# Side-chain replacements in a nanobody against a TrbI F-type domain-containing protein

The surface that the nanobody covers is mostly helical, with a small contribution from a strand, and it mixes aliphatic side chains with charged and polar ones. It belongs to a TrbI F-type domain-containing protein from Sphingomonadales.

Target sequence: MSRELARPREQIVTVRLAETIARFVDAEARAQKDPQEGQARTLAYLKAAEAAVQDMGTGGRVVLVAEAVLAGEVPDATPELERRIAARLSPEKHP

Starting nanobody (VHH) sequence: QVQLVESGGGLVQPGRSLRLSCAASGYILMLFGMAWYRQAPGKQRELVASITIDGRTNYADSVKGRFTISRDNGKNTVYLQMNSLKPEDTAVYYCNVEGINYWGQGTQVTVSS

Here is the predicted structure of the unmutated complex.
């Protein structure tokens, strides 16, 4: 008999992706920075967010936007999304 | 670096049609509502048409019945079909992602005899 008493379950998590991006954009607008540099930072943020979502979806996990859940309790992984975005945007520190 | 590209502008005679395209590279921008704005020289930029994620549309009074906004999420593209063009439609047309301050470079539409 196999000793597999429990199998890895497919994990389904949600993220509040549009809200996360909107908060970044609102913060940039309030900073009253150069519009051209603001668009460049927004593009970098969007690339980081897209990459972070793709990374979160590896290894058999399914990532849904929070709006896709009609019923049931699904773990909220927005803090992980935010952490991954921040890590991708941090200035690199090189020895 | 710019991941929102307008195309389809040009010089046309009054009464003719043009179709503008706004292509997004990547799906993340299609999570938002999209809009077309236009700006004539010396004028304020004005909303022309918008479309929500779920397909609801809104139009400026000056273009109702003549312009149609649509989106094809499979191609990450938003369109503006402009029929019965008039000289006062002459402007640079910009695609905009609603809710985030992100704009394309613009495409020129000139309506002249």
């Amino acid at each position: 008999m196999s000793r597999e008493l429990a199998r890895p379950r497919e994990q389904i998590v949600t993220v509040r992706l549009a809200e996360t991006i909107a908060r970044f954009v609102d913060a940039e607008a309030r900073a009253q920075k150069d519009p051209q540099e603001g668009q460049a930072r927004t593009l970098a943020y969007l690339k980081a967010a897209e990459a972070a979502v793709q990374d979160m979806g590896t290894g058999g996990r399914v990532v849904l936007v929070a709006e896709a859940v009609l019923a049931g309790e699904v773990p909220d992984a927005t803090p992980e999304l935010e952490r991954r975005i921040a890590a991708r945007l941090s200035p690199e520190k090189h020895p | 670096q710019v991941q929102l590209v307008e195309s389809g502008g040009g010089l046309v005679q009054p009464g003719r049609s043009l179709r503008l395209s706004c292509a997004a590279s990547g799906y993340i921008l299609m999570l938002f509502g999209m809009a077309w704005y236009r700006q004539a020289p010396g004028k304020q930029r004005e909303l022309v048409a918008s479309i929500t994620i779920d397909g609801r549309t809104n139009y400026a009074d000056s273009v109702k019945g003549r312009f149609t906004i649509s989106r094809d999420n499979g191609k990450n593209t938003v369109y503006l079909q402009m029929n019965s063009l008039k000289p006062e439609d002459t402007a640079v047309y910009y695609c905009n992602v609603e809710g985030i301050n992100y704009w394309g470079q613009g495409t020129q539409v000139t309506v002249s005899s």

Residues are numbered sequentially along each chain, without an antibody numbering scheme. The starting binder uses its CDR1 loop to cover target Leu17, Ala18, Ile21, Ala49 and Glu50, while its CDR3 loop meets target Val25, Leu43 and Leu46. Each variant makes one replacement in the binder and is compared with the running best, initially the starting design. All structures and outcomes come from computation, and none has been measured in the laboratory.

## 1. Leu31→Val

Leu31→Val in CDR1 is predicted to be tolerated. Leucine rests against target Leu17, whereas the shorter valine only grazes Leu17 and Ala18. Binder Leu29 meanwhile gains contact with target Leu46, which may offset the lost packing. With no clear gain, the starting design remains the running best.

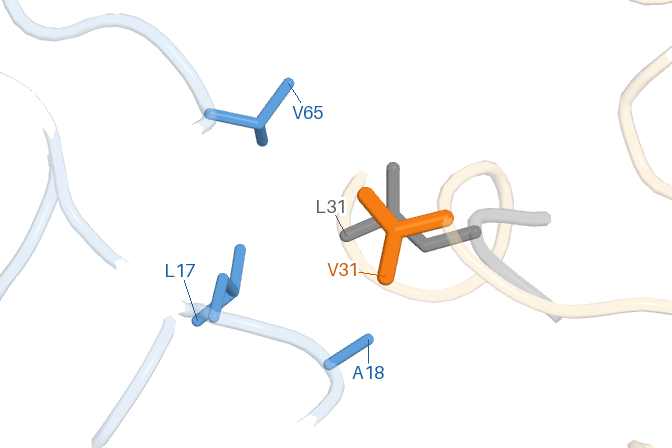
Leu31→Val near target Leu17, Ala18 and Val65, with the old side chain in gray, the new one in orange and target residues in blue. In every panel, a dashed line is a polar contact in that particular model; the text goes by what most predictions agree on, which may be fewer bonds.

## 2. Tyr102→His

Tyr102→His in CDR3 is expected to hurt. Tyrosine lies against target Leu43, and with histidine the binder has no reliably predicted position. The smaller, more polar ring is probably a poorer partner for an aliphatic side chain. Tyr102 stays.

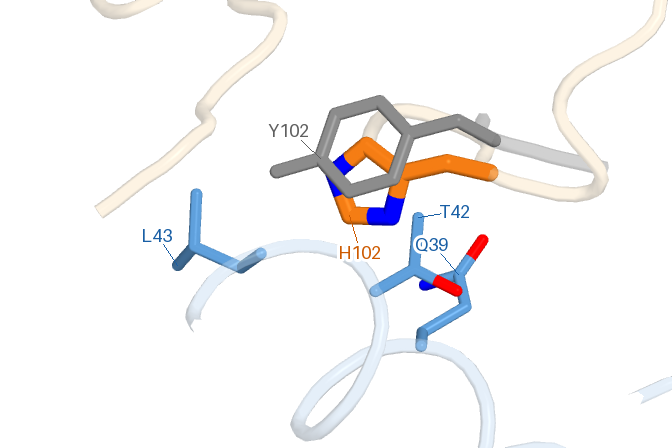
Tyr102→His, superimposed on the earlier design's pose, with target Gln39, Thr42 and Leu43.

## 3. Ile100→Tyr

With Ile100→Tyr in CDR3, the modelled interface deteriorates. Isoleucine makes nonpolar contact with target Val25 and Leu46, but the variant's placement is too uncertain to assign new contacts. A long, flat ring ending in a hydroxyl may fit badly where a compact, branched side chain sits. The replacement is dropped.

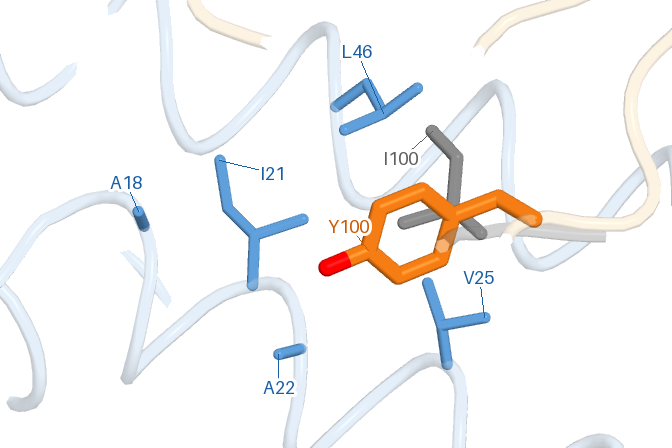
Ile100→Tyr among target Ile21, Ala22, Val25 and Leu46.

## 4. Tyr27→His

The CDR1 replacement Tyr27→His leaves predicted binding about the same. Tyrosine leans on target Glu50, which histidine hardly reaches. Elsewhere, binder Val2 meets target Lys47, and a backbone hydrogen bond links binder Ile28 to target Glu50. These additions may compensate for the smaller ring, and the running best is unchanged.

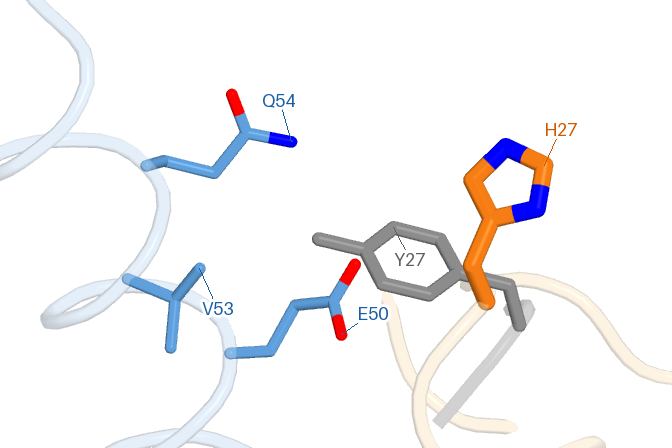
Tyr27→His beside target Glu50, Val53 and Gln54.

## 5. Ile28→Tyr

Ile28→Tyr in CDR1 is predicted to diminish binding. Isoleucine nestles among target Leu17, Ile21, Ala49 and Glu50, spanning two helical stretches. No dependable arrangement emerges for the tyrosine variant. This largely nonpolar patch may lack room for an aromatic ring, and Ile28 is retained.

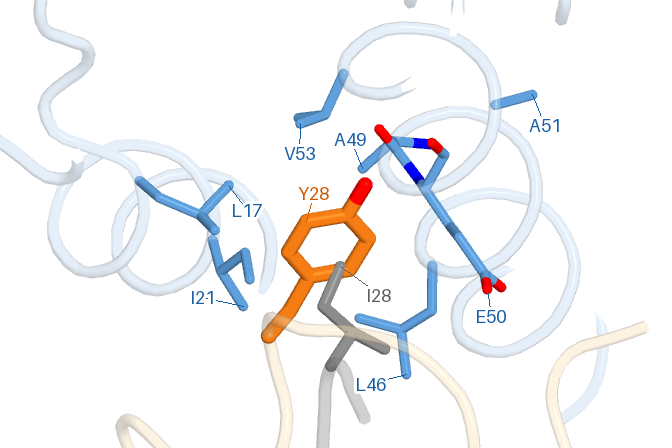
Ile28→Tyr with target residues including Leu17, Ile21, Leu46, Ala49 and Glu50.

## 6. Ile28→Lys

At the same position, Ile28→Lys is predicted to be damaging. The packing of isoleucine against target Leu17, Ile21, Ala49 and Glu50 gives way to a poorly defined complex. Lysine could in principle pair with Glu50, but the cost of placing a charge among the other, hydrophobic residues probably outweighs that. The starting design stands.

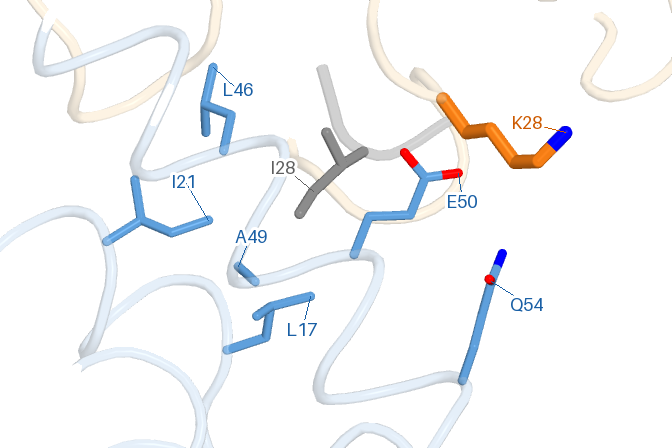
Ile28→Lys near target Leu17, Ile21, Leu46, Ala49 and Glu50.

## 7. Gly26→Asn

Gly26→Asn in CDR1 is predicted to be advantageous. Glycine only brushes target Glu50, whereas asparagine forms a hydrogen bond to the backbone of target Leu46. Binder Leu29 also gains packing against Leu46 and binder Tyr102 against target Gln39, although binder Ile28 loses contact with target Ile21.

The amide plausibly anchors the loop at a point where glycine has no side chain to offer. This variant becomes the running best, and Asn26 is carried forward.

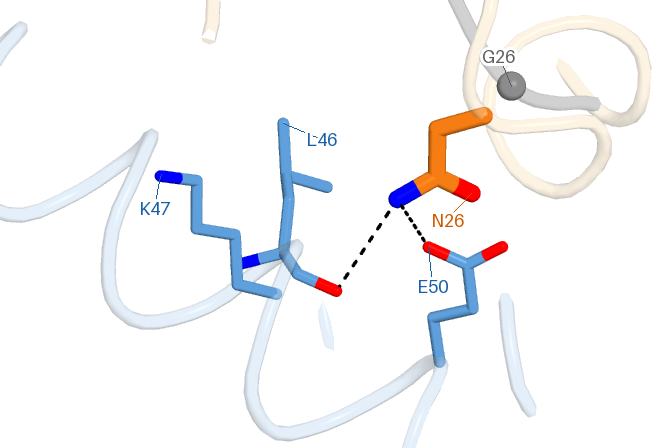
Gly26→Asn alongside target Leu46, Lys47 and Glu50.

## 8. Ile28→Lys

With Asn26 in the binder, Ile28→Lys is expected to hurt severely. Isoleucine here contacts target Leu17, Ala49 and Glu50, and the lysine variant again cannot be placed with confidence. The nearby asparagine apparently does not make this patch hospitable to a long, charged side chain. Ile28 stays.

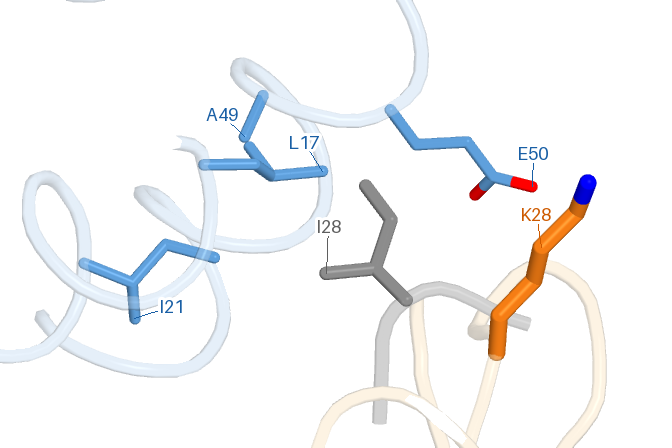
Ile28→Lys, overlaid on the earlier design's pose, with target Leu17, Ile21, Ala49 and Glu50.

## 9. Tyr102→Asp

Tyr102→Asp is predicted to diminish binding greatly. In the running best, this CDR3 tyrosine lies across target Gln39, Thr42 and Leu43, while the aspartate variant has no well-defined binding mode. Aspartate is short and charged, so it could cover little of that surface. Together with the histidine result, this suggests a need for the broad tyrosine ring, which is kept.

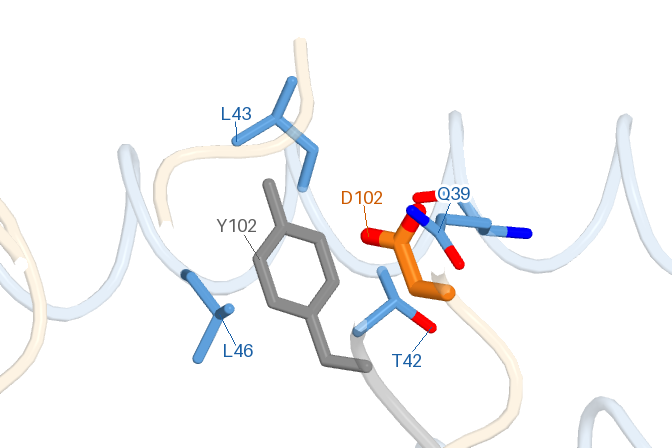
Tyr102→Asp, placed on the earlier design's pose, with target Gln39, Thr42, Leu43 and Leu46.

## 10. Ile100→Leu

The modelled interface deteriorates sharply with Ile100→Leu. In the running best, isoleucine sits against target Ile21, Ala22 and Val25, but the leucine variant yields no trustworthy contacts. The two side chains share their size and hydrophobic character and differ in where they branch. Shape therefore seems to matter, either for the fit against the helix or for the conformation of CDR3. Leucine is not adopted.

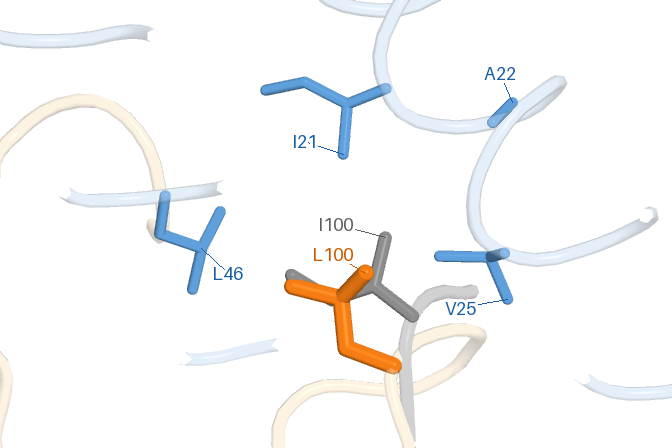
Ile100→Leu beside target Ile21, Ala22, Val25 and Leu46.

## 11. Ile100→Tyr

Ile100→Tyr, now in the binder carrying Asn26, is predicted to be highly damaging. It removes the isoleucine that covers target Ile21, Ala22 and Val25 and leaves the binder's orientation unresolved. Tyrosine fares poorly in both backgrounds, which supports the inference that its ring is mismatched to this site. The running best is unchanged.

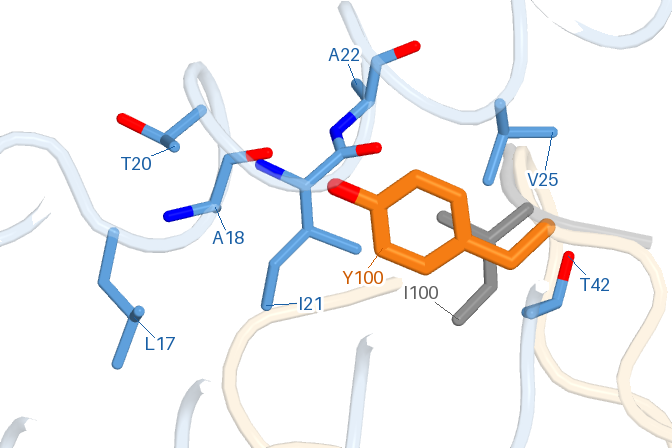
Ile100→Tyr, superimposed on the earlier design's pose, with target residues including Ala18, Ile21, Ala22 and Val25.

## 12. Ile100→Gln

A large loss of binding is predicted for Ile100→Gln. Isoleucine's partners, target Ile21, Ala22 and Val25, have no side-chain groups that could hydrogen-bond to an amide, and the glutamine variant finds no convincing position. It probably gives up both the shape and the nonpolar character that suit this surface. Ile100 is retained.

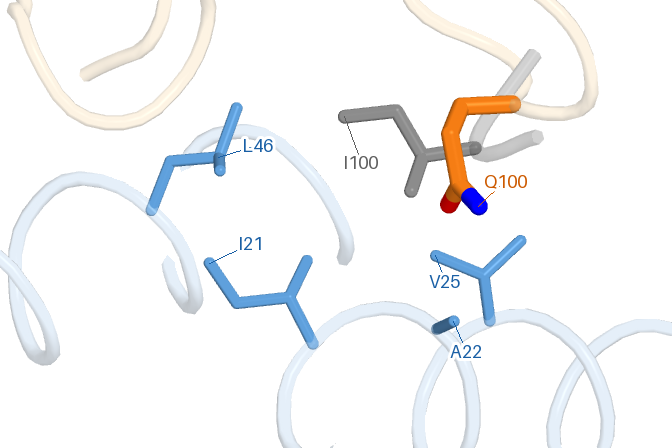
Ile100→Gln, overlaid on the earlier design's pose, with target Ile21, Ala22, Val25 and Leu46.

## 13. Glu98→Val

Glu98→Val, near the start of CDR3, is expected to hurt badly. Glutamate has no persistent contact with the target, yet the complex becomes uncertain with valine. The contacts do not explain this result, although an indirect effect on loop shape is possible. The replacement is discarded.

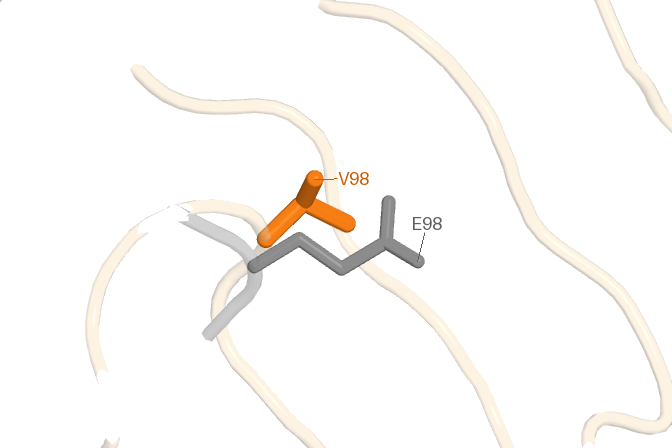
Glu98→Val, with no target residue near enough to be drawn.

## 14. Phe32→Leu

Phe32→Leu in CDR1 is predicted to diminish binding. Phenylalanine covers target Ala18 and Ile21, whereas leucine reaches only Ile21. Binder Gln3, Leu29 and Ile100 also lose their respective contacts with target Leu43, Leu46 and Ile21, while binder Val2 gains target Leu43 and binder Ile100 gains target Thr42.

The ring appears both to cover more surface and to help seat the rest of the binder. Phe32 stays.

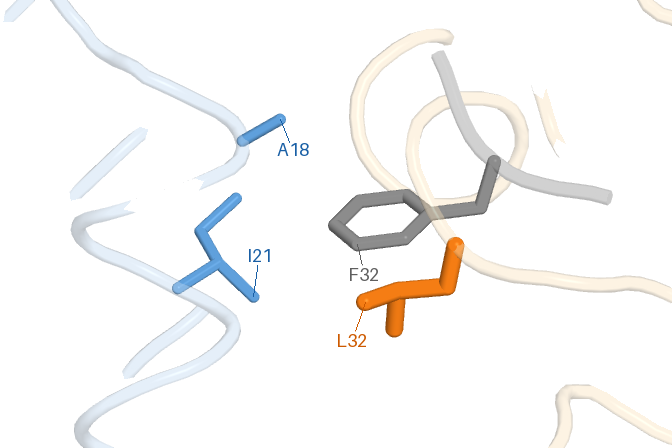
Phe32→Leu next to target Ala18 and Ile21.

## 15. Gly99→Arg

Gly99→Arg in CDR3 is predicted to boost binding. Glycine makes only glancing contact with target Val25. Arginine rests against target Ala22 and forms a salt bridge with target Asp26.

Its chemistry seems well matched to this stretch of helix, since the aliphatic stem can cover a small nonpolar residue while the positive tip reaches an acid one turn further along. The variant becomes the running best, carrying both Asn26 and Arg99.

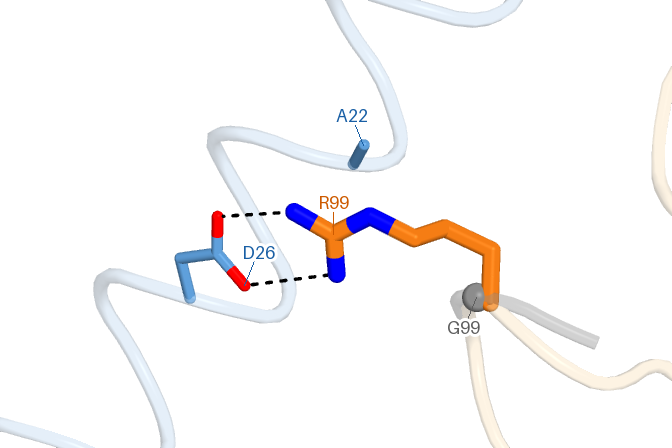
Gly99→Arg with target Ala22 and Asp26.

## 16. Asp54→Gly

Asp54→Gly in CDR2 is predicted to be tolerated, with no clear effect either way. Neither residue engages the target consistently, which probably explains why removing a charged side chain matters so little. The running best keeps Asp54.

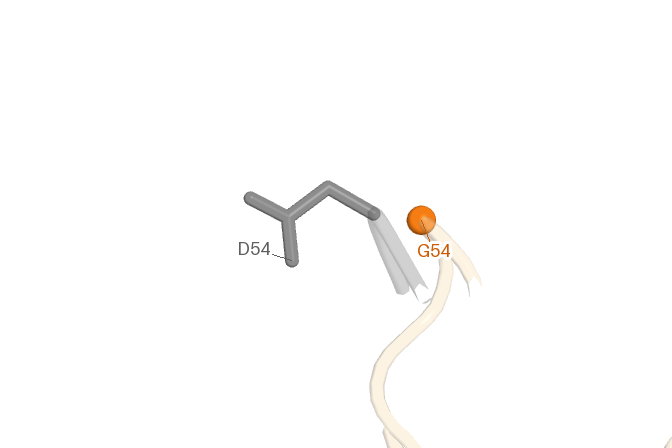
Asp54→Gly, with no target residue close enough to appear.

## 17. Glu98→Pro

With Glu98→Pro in CDR3, the modelled interface improves. Neither glutamate nor proline makes lasting contact with the target. The gain in contacts lies in CDR1, where the hydrogen bond from binder Asn26 to the backbone of target Leu46, first seen in variant 7, is re-established.

Valine also removes the charge at this position and fares much worse, albeit without Arg99, so charge removal alone is an unlikely explanation. Proline restricts the backbone and may hold CDR3 in a shape that seats the whole binder better. The variant becomes the running best.

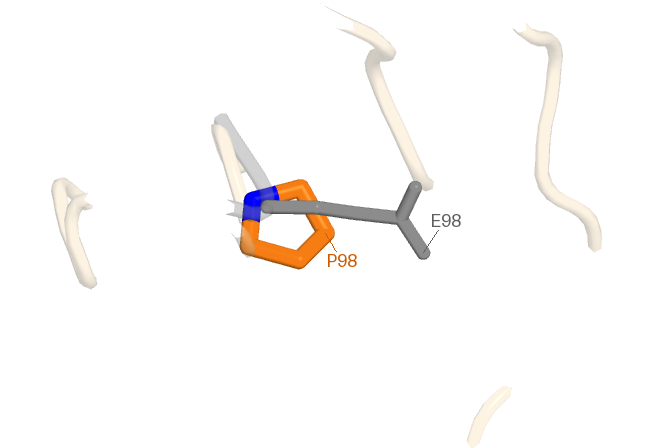
Glu98→Pro, with no target residue within drawing range.

## The overall best design

The best design carries Gly26→Asn/Glu98→Pro/Gly99→Arg. Its interface is modelled with confidence, and it is predicted to bind far better than the starting nanobody.

Final sequence: QVQLVESGGGLVQPGRSLRLSCAASNYILMLFGMAWYRQAPGKQRELVASITIDGRTNYADSVKGRFTISRDNGKNTVYLQMNSLKPEDTAVYYCNVPRINYWGQGTQVTVSS

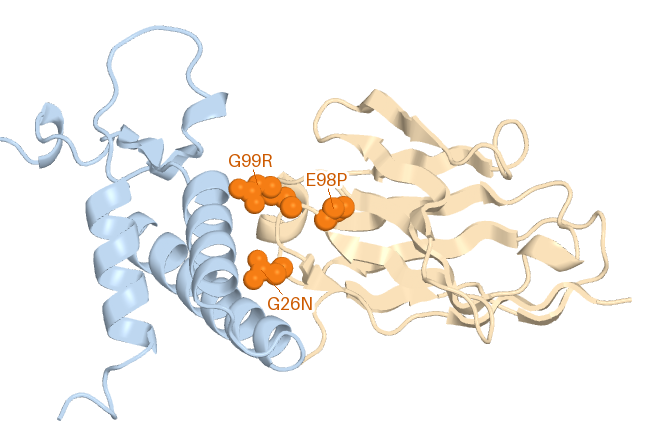
The whole final complex, with the target in pale blue, the binder in pale orange and the side chains from Gly26→Asn/Glu98→Pro/Gly99→Arg as orange spheres.

## What the target wants from a binder

The predictions favor a closely fitted hydrophobic core built from CDR1 and CDR3. In the final model, binder Ile28 sits among target Leu17, Ile21, Leu46, Ala49 and Glu50, and binder Ile100 meets target Ile21 and Val25. Isoleucine outperforms every alternative tried at both positions. Large aromatic rings are favored at binder Phe32, over target Ala18 and Ile21, and at binder Tyr102, over target Gln39, Thr42, Leu43 and Leu46.

Around this core, the predictions favor polar side chains in place of glycines that lie within reach of a partner. Binder Asn26 hydrogen-bonds to target Glu50 and the backbone of Leu46, and binder Arg99 pairs with target Asp26. Proline is favored at binder position 98, probably for its effect on loop shape. Binder positions 27, 31 and 54 appear more permissive, although each is tested with only one replacement.

The changes to the binder that the predictions disfavor are lysine or tyrosine at 28, leucine at 32, valine at 98, histidine or aspartate at 102, and tyrosine, glutamine or even the closely related leucine at 100.